# Swapping side chains on a minibinder for an Allobaculum SIMPL protein

The target is a SIMPL domain-containing protein from Allobaculum.

Target sequence: MTSVVLKTEAQKTLVCDSMEISLTIKCEGLSMQASLHRLQECSDQLMASMENAGIDPNSFSLCDIDSAAQDNPPKQRAMAKLKVRGRFDHEQLCRLWQIITAASFPVEISLSFSCDKTEETFAALEDEALRMASKRASAMGAQLGEANVSCREIEFERAEDGAGNGGLIACEAKPAEEIVSGYLAFAARPYKTLCVKAQSRWELNNE

Starting minibinder: NPYGFDNPEKKKATKAAIKRVLEQVAKRFGIEDPQEILKNPAVIRFVFAFARGDYASAEDFRDSIIRQLARERGIPLNN

Structure prediction before any mutation:
Amino acid sequence: MTSVVLKTEAQKTLVCDSMEISLTIKCEGLSMQASLHRLQECSDQLMASMENAGIDPNSFSLCDIDSAAQDNPPKQRAMAKLKVRGRFDHEQLCRLWQIITAASFPVEISLSFSCDKTEETFAALEDEALRMASKRASAMGAQLGEANVSCREIEFERAEDGAGNGGLIACEAKPAEEIVSGYLAFAARPYKTLCVKAQSRWELNNE
Amino acid sequence: NPYGFDNPEKKKATKAAIKRVLEQVAKRFGIEDPQEILKNPAVIRFVFAFARGDYASAEDFRDSIIRQLARERGIPLNN
């Protein structure tokens, strides 16, 4: 009887097909009412710019609204947060980025990428890593004259590298070249590499 | 005025009042998923108007939401 430990791995690169966009509009005013009124005006301008660029503003849901006094210097700040979840669309992101960088008011953007098939793919990679180990164990059994091959233990380790939850904050008054470069850097990251490492113990025998 | 953003209690009351109005409208039209109603542009304008204390505009936007939903679902409007 021979006992062997085999280490196998499988990997796959996925394009993240789902994206959540979070936009945060921030405004200031001399009073709570003035700050919220300005916030509505900024929101209306943003929505009009989206519509003119072919982005459906009705796809965004209002998730939060607030107004609070700020210290140093004292003033009233207002904030609104809008969210949409949908498929990854690079051209839409480029248009949105141009809109928010051209806005006369601060807009922060946060992106969260996901792949709906992440769990399904890990399961397939685990199956592949096991199949590779089984093939190697069977080949060793044949070369050693051992007719029986049995898996006694198996352990999987999942890892992922690349795109995931992430965000960029757009600042007003930025040169277009710097903003485009920063956007292109984050937009080039919608990929995930999924890896499964397997360690398995096999018994080879004629009994 | 029990609403506004002057302090945490008023903020909570304001957000709760907004939510209550939208839930009542959703319930009237049999909408189980409140996210569907939150995407209506008139709803967003209602929220902003209510939040700033412009209740006359908020009422107009609420009524606009009701008219739009009634039209889409073929439900007769009362005044």

All structures and binding effects here are computed predictions, not laboratory measurements.

## 1. What does V47F do in the binder's third helix?

Prediction: V47F ranks worse than the starting design, which remains the baseline. Neither has a dependable placement on the target, so contacts cannot explain the larger side chain's cost.

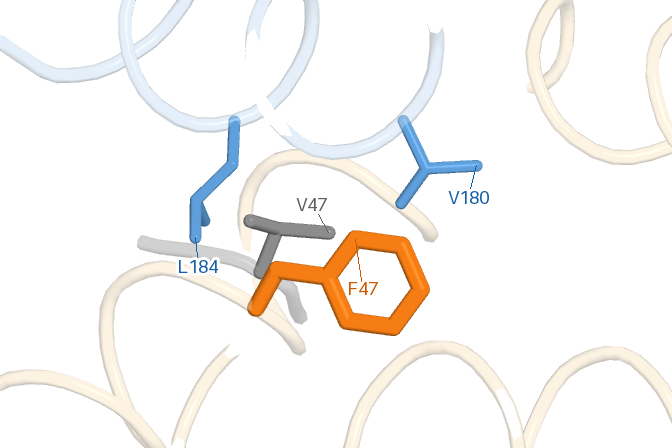
V47F near target Val180 and Leu184, with the old binder overlaid on the new pose, the old side chain gray, the new one orange and target residues blue. Each close-up shows one of several predicted models, with close polar atoms joined by dashes; the text counts only contacts that most of the models share.

## 2. How do N1G, D6T and K10R fare together?

Prediction: This design ranks worse and is dropped. The swaps alter the binder's opening loop and first helix, but the pose stays uncertain and none can be blamed individually.

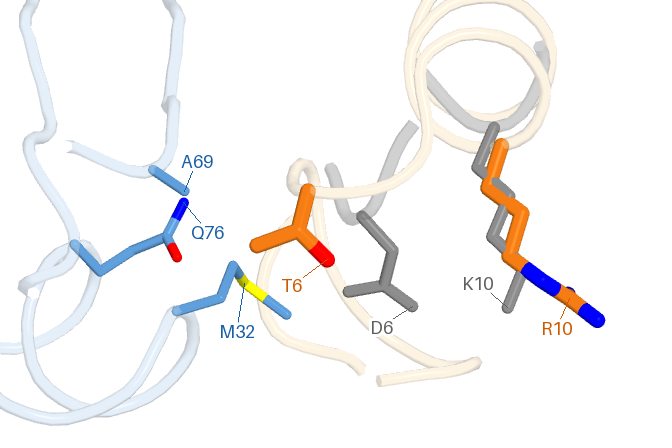
D6T and K10R with target Met32, Ala69 and Gln76.

## 3. What about F5V, F48I and A49R?

Prediction: The trio ranks worse, so the baseline stands. The binder loses aromatic rings in its opening loop and third helix and gains a positive charge, with no reliable interface to show which matters.

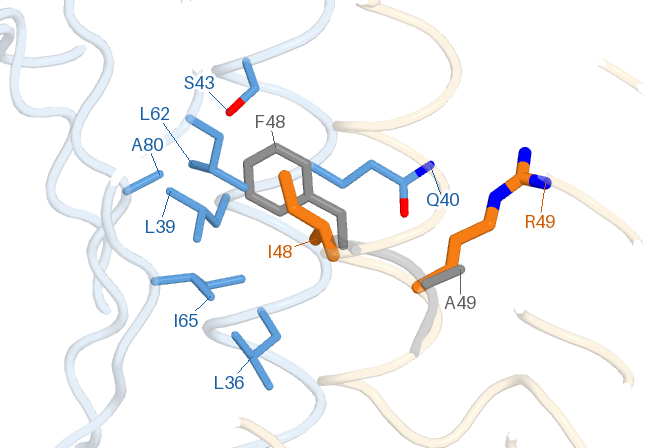
F48I and A49R with target residues including Leu36, Leu39, Gln40 and Ile65.

## 4. What happens with R45P in the third helix?

Prediction: R45P ranks better and becomes the baseline. The binder now has a credible pose, with Pro45 just grazing target Gln40. So light a contact hardly explains the gain; proline's restricted backbone may matter more.

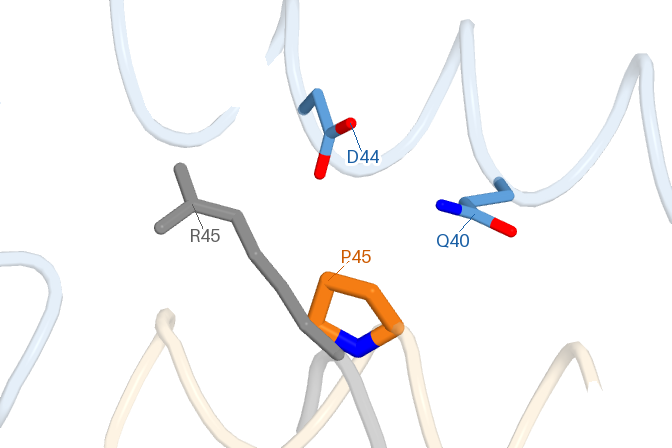
R45P with target Gln40 and Asp44.

## 5. How does A51K play out in the same helix?

Prediction: A51K ranks far worse and is discarded. Binder Ala51 rests against target Leu36, whereas the lysine version has no dependable pose. A long, charged side chain probably fits poorly against this nonpolar spot.

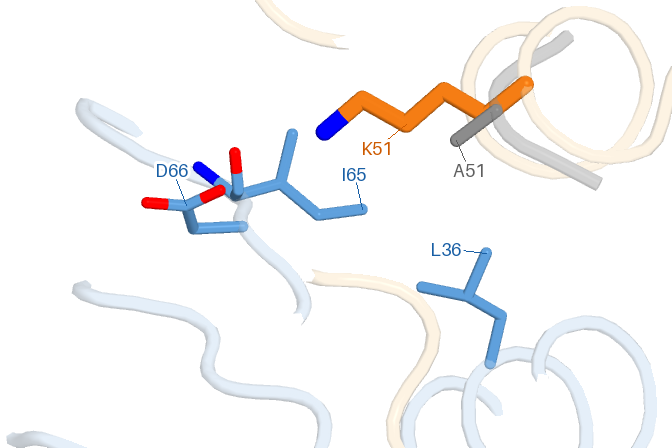
A51K overlaid on the earlier pose, with target Leu36, Ile65 and Asp66.

## 6. What comes of combining P2K, D54E and N78S?

Prediction: The combination ranks better, and all three loop swaps enter the baseline. None of the old residues holds a steady target contact, and of the new ones only Glu54 brushes the target, at His37.

Elsewhere, binder Phe5 gains packing on target Leu36, and binder Lys39 on target Ser59 and Phe60. In exchange, Phe5 loses a backbone hydrogen bond to target Ser67, while binder Val47 and Phe48 leave target Leu62 and Ser43, respectively. The benefit may be indirect, and no single swap can claim it.

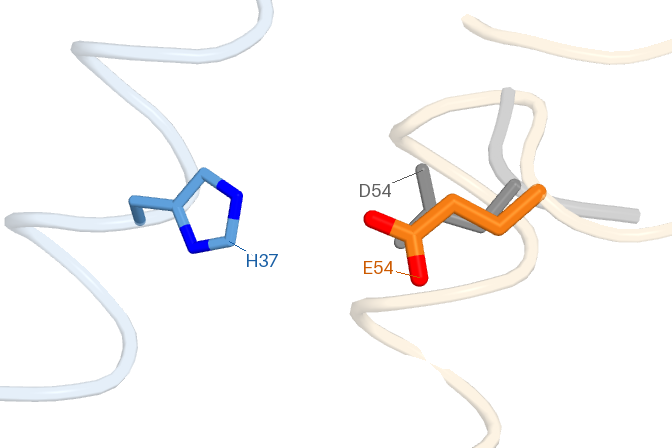
D54E with target His37.

## 7. What does Q35M do in the second helix?

Prediction: With Q35M, the design is predicted to bind far worse, and the baseline stays. Binder Gln35 hydrogen-bonds to target Ser61 and the backbone of Leu62, both on a strand. Methionine has similar reach but lacks the amide, which likely explains why the pose becomes uncertain.

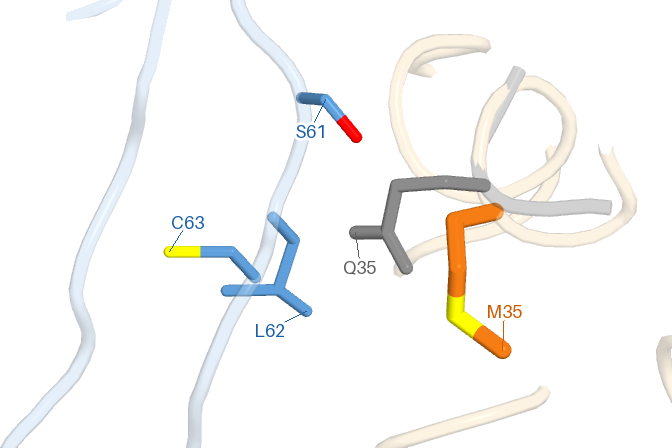
Q35M overlaid on the earlier pose, with target Ser61, Leu62 and Cys63.

## 8. How does the first helix respond to K11E?

Prediction: K11E ranks far worse and is rejected. Binder Lys11 forms a salt bridge with target Asp66 and a hydrogen bond to the backbone of Ser67. Glutamate leaves no trustworthy pose, plausibly because it turns attraction into repulsion and cannot donate that hydrogen bond.

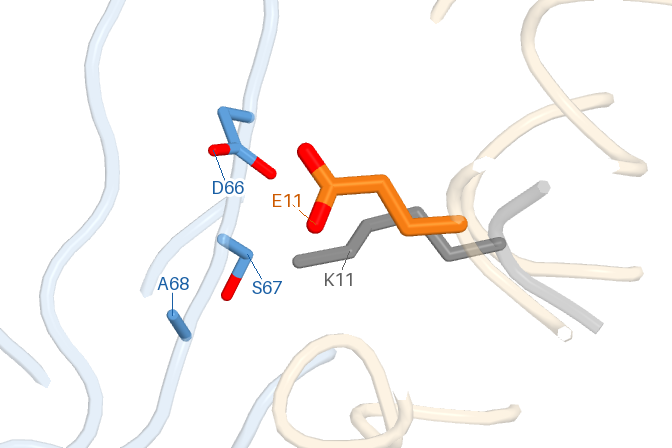
K11E overlaid on the earlier pose, with target Asp66, Ser67 and Ala68.

## 9. What about A51I in the third helix?

Prediction: A51I also ranks far worse, so alanine stays. In this baseline, binder Ala51 lightly touches target Met32, Leu36 and Ile65. Isoleucine matches their greasy character, yet the binder loses its clear placement. Taken with lysine, this suggests there is room only for something small.

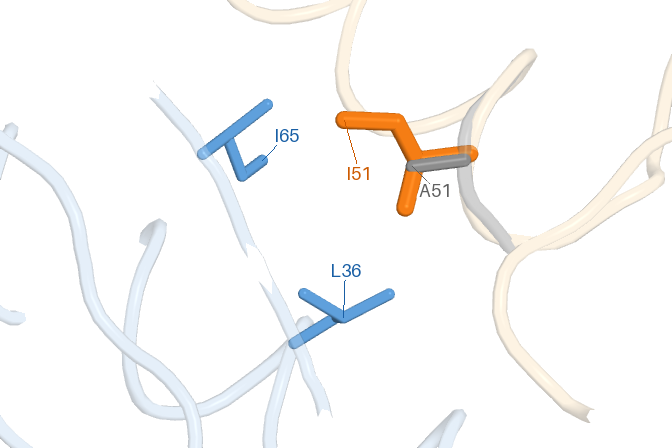
A51I overlaid on the earlier pose, with target Leu36 and Ile65.

## 10. Where does F5L in the opening loop lead?

Prediction: The F5L design ranks far worse and is set aside. Binder Phe5 lies across target Met32, Leu36, Ile65, Asp66 and Ser67. Leucine loses Met32 and trades packing on Ser67 for a backbone hydrogen bond.

Binder Val47 regains target Leu62, but binder Gln35 loses a hydrogen bond to target Ser61, and binder Lys39 leaves target Ser59. The broad ring seems to span this patch better than leucine can.

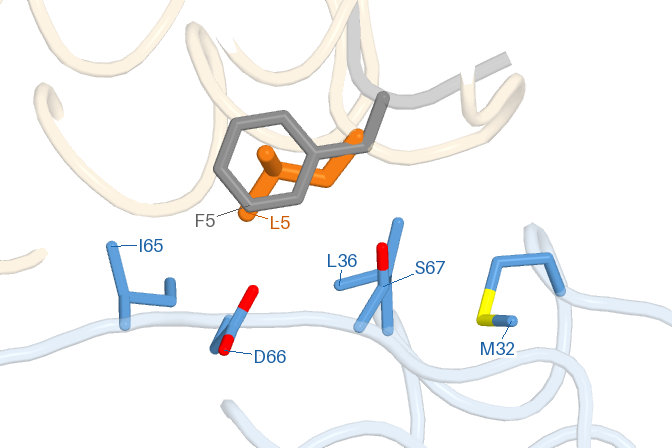
F5L with target Met32, Leu36, Ile65, Asp66 and Ser67.

## 11. What is the effect of R52A in the third helix?

Prediction: Binding is predicted to be far worse with R52A, leaving the baseline unchanged. Binder Arg52 lies along target Gln33, Leu36 and His37 and hydrogen-bonds to His37 and Gln40. Alanine merely skims target Met32, Gln33 and Leu36.

Binder Phe5 and Lys39 also shed contacts, although Val47 picks up target Leu62. Arginine's long stem and polar tip probably both help hold this target helix.

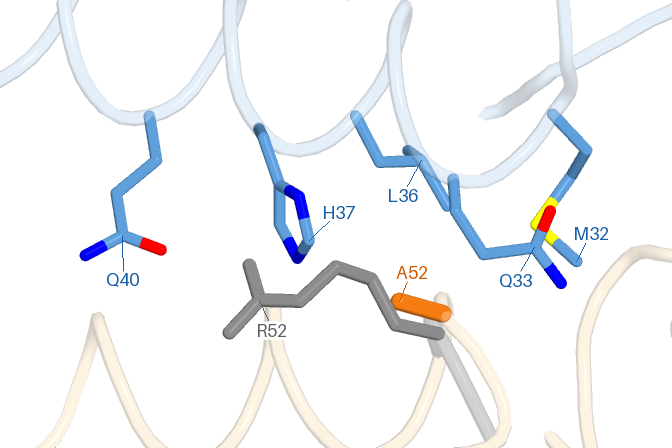
R52A with target Met32, Gln33, Leu36, His37 and Gln40.

## 12. How does the opening loop take D6P?

Prediction: D6P ranks far worse and goes no further. Binder Asp6 only grazes target Met32 and Gln33, too little to explain why the pose becomes unreliable. Proline might distort the loop that positions neighboring Phe5.

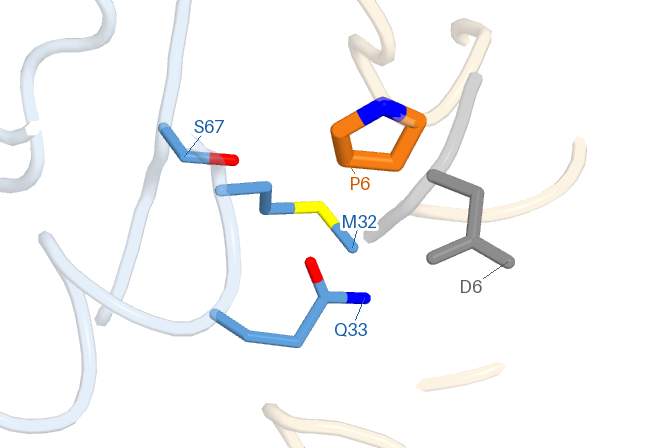
D6P with target Met32, Gln33 and Ser67.

## 13. What does P45R do in the third helix?

Prediction: P45R ranks far better and becomes the baseline. Where proline brushed target Gln40, arginine packs against it and forms a salt bridge with target Asp44. Binder Val47 gains target Leu62 and Ile65, though binder Ile44 leaves target Met47 and binder Arg52 loses its hydrogen bond to target His37.

This restores the starting residue, which ranked below proline in design 4. The charge pairing apparently pays off only alongside the loop swaps from design 6, so an early verdict on a residue can be worth revisiting.

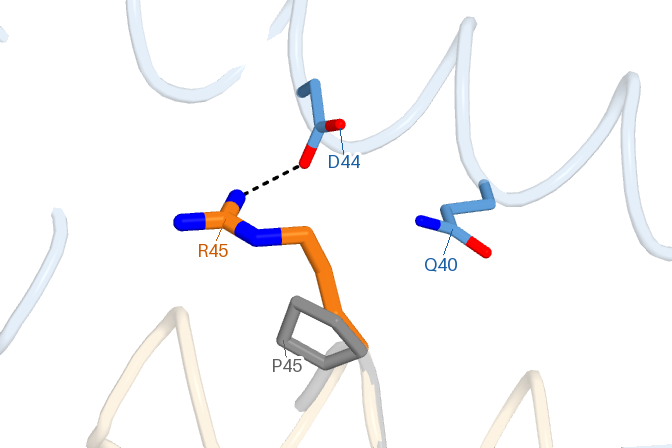
P45R with target Gln40 and Asp44.

## 14. How does F48Q fare in that helix?

Prediction: F48Q ranks far worse and is not kept. Binder Phe48 nestles against target Leu39, Gln40, Ser43 and Ile65, between a helix and a strand. With glutamine there is no convincing pose, probably because a flexible, polar side chain cannot replace the ring's nonpolar surface.

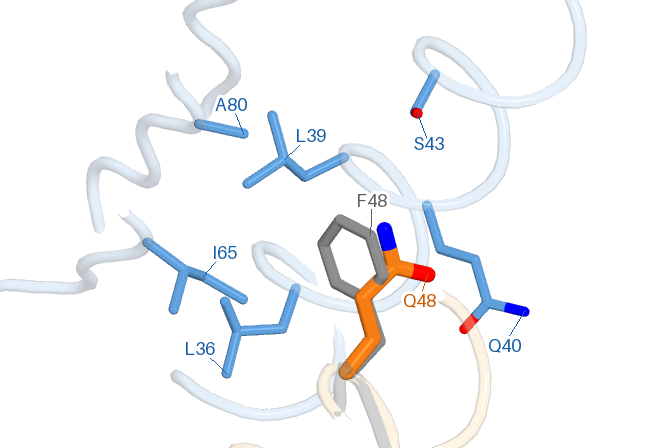
F48Q overlaid on the earlier pose, with target residues including Leu39, Gln40, Ser43 and Ile65.

## 15. And F48W at the same position?

Prediction: F48W ranks worse, so phenylalanine remains. Tryptophan keeps target Leu39, Gln40 and Ile65 and reaches Ala80, but loses Ser43.

Binder Ala51 gains packing on target Leu36, and binder Arg52 recovers its bond to target His37. However, binder Phe5 leaves target Leu36, and binder Val47 leaves target Ile65. Tryptophan seems more tolerable than glutamine, but its bulk may displace neighbors.

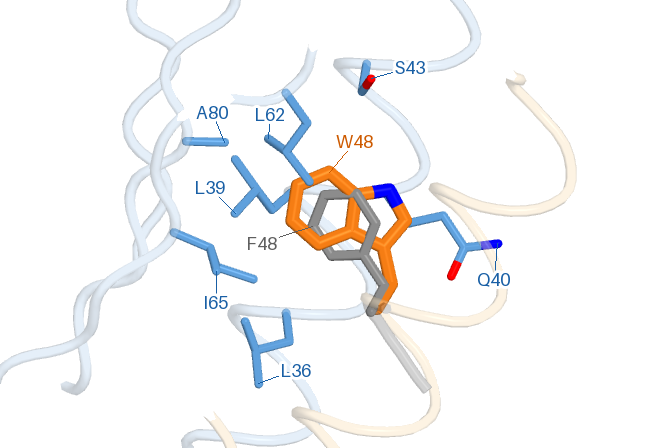
F48W with target residues including Leu39, Gln40, Ser43, Ile65 and Ala80.

## 16. What does L38F do in the second helix?

Prediction: L38F ranks about the same, and the baseline keeps leucine. At binder position 38, either residue packs on target Leu62 and makes a backbone-to-backbone hydrogen bond with it. That bond needs no particular side chain, and the ring finds no new partner.

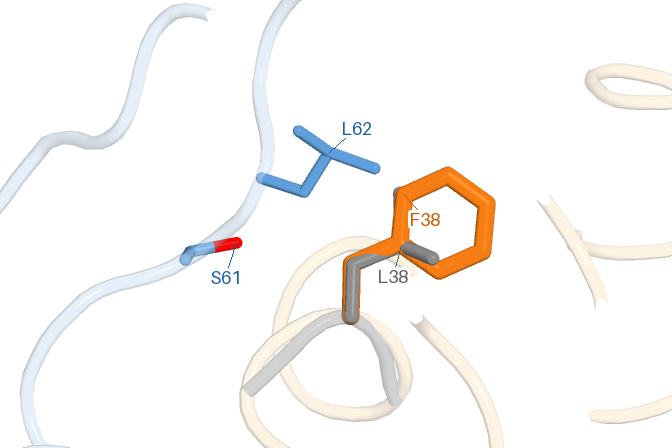
L38F with target Ser61 and Leu62.

## What does this target want from a binder?

The best overall is design 13, which ranks far better than the start and has a confidently predicted interface. It differs only by P2K, D54E and N78S.

Final minibinder: NKYGFDNPEKKKATKAAIKRVLEQVAKRFGIEDPQEILKNPAVIRFVFAFARGEYASAEDFRDSIIRQLARERGIPLSN

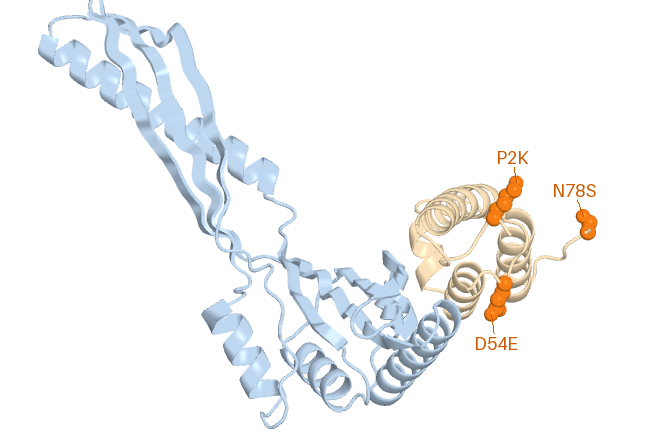
The final complex, with the target pale blue, the binder pale orange and side chains that differ from the start as orange spheres.

The predictions favor phenylalanine at binder positions 5 and 48, covering the nonpolar surface around target Met32, Leu36, Leu39 and Ile65, with a small alanine at binder position 51. Binder Leu38, Ile44 and Val47 add hydrophobic packing on target Leu62, and position 38 also accepts phenylalanine.

Along the target's strands, they favor the amide of binder Gln35 for Ser61 and Leu62, and positive charge facing Asp66, supplied by binder Lys11 and the untested Lys15. Along the target's helix, they favor the reach of binder Arg52 toward Gln40 and, with the loop swaps present, binder Arg45 paired with Asp44.

On the binder, the predictions argue against a smaller side chain at 5 or 52, proline at 6, negative charge at 11, losing the amide at 35, a polar or larger replacement at 48, and added bulk at 51.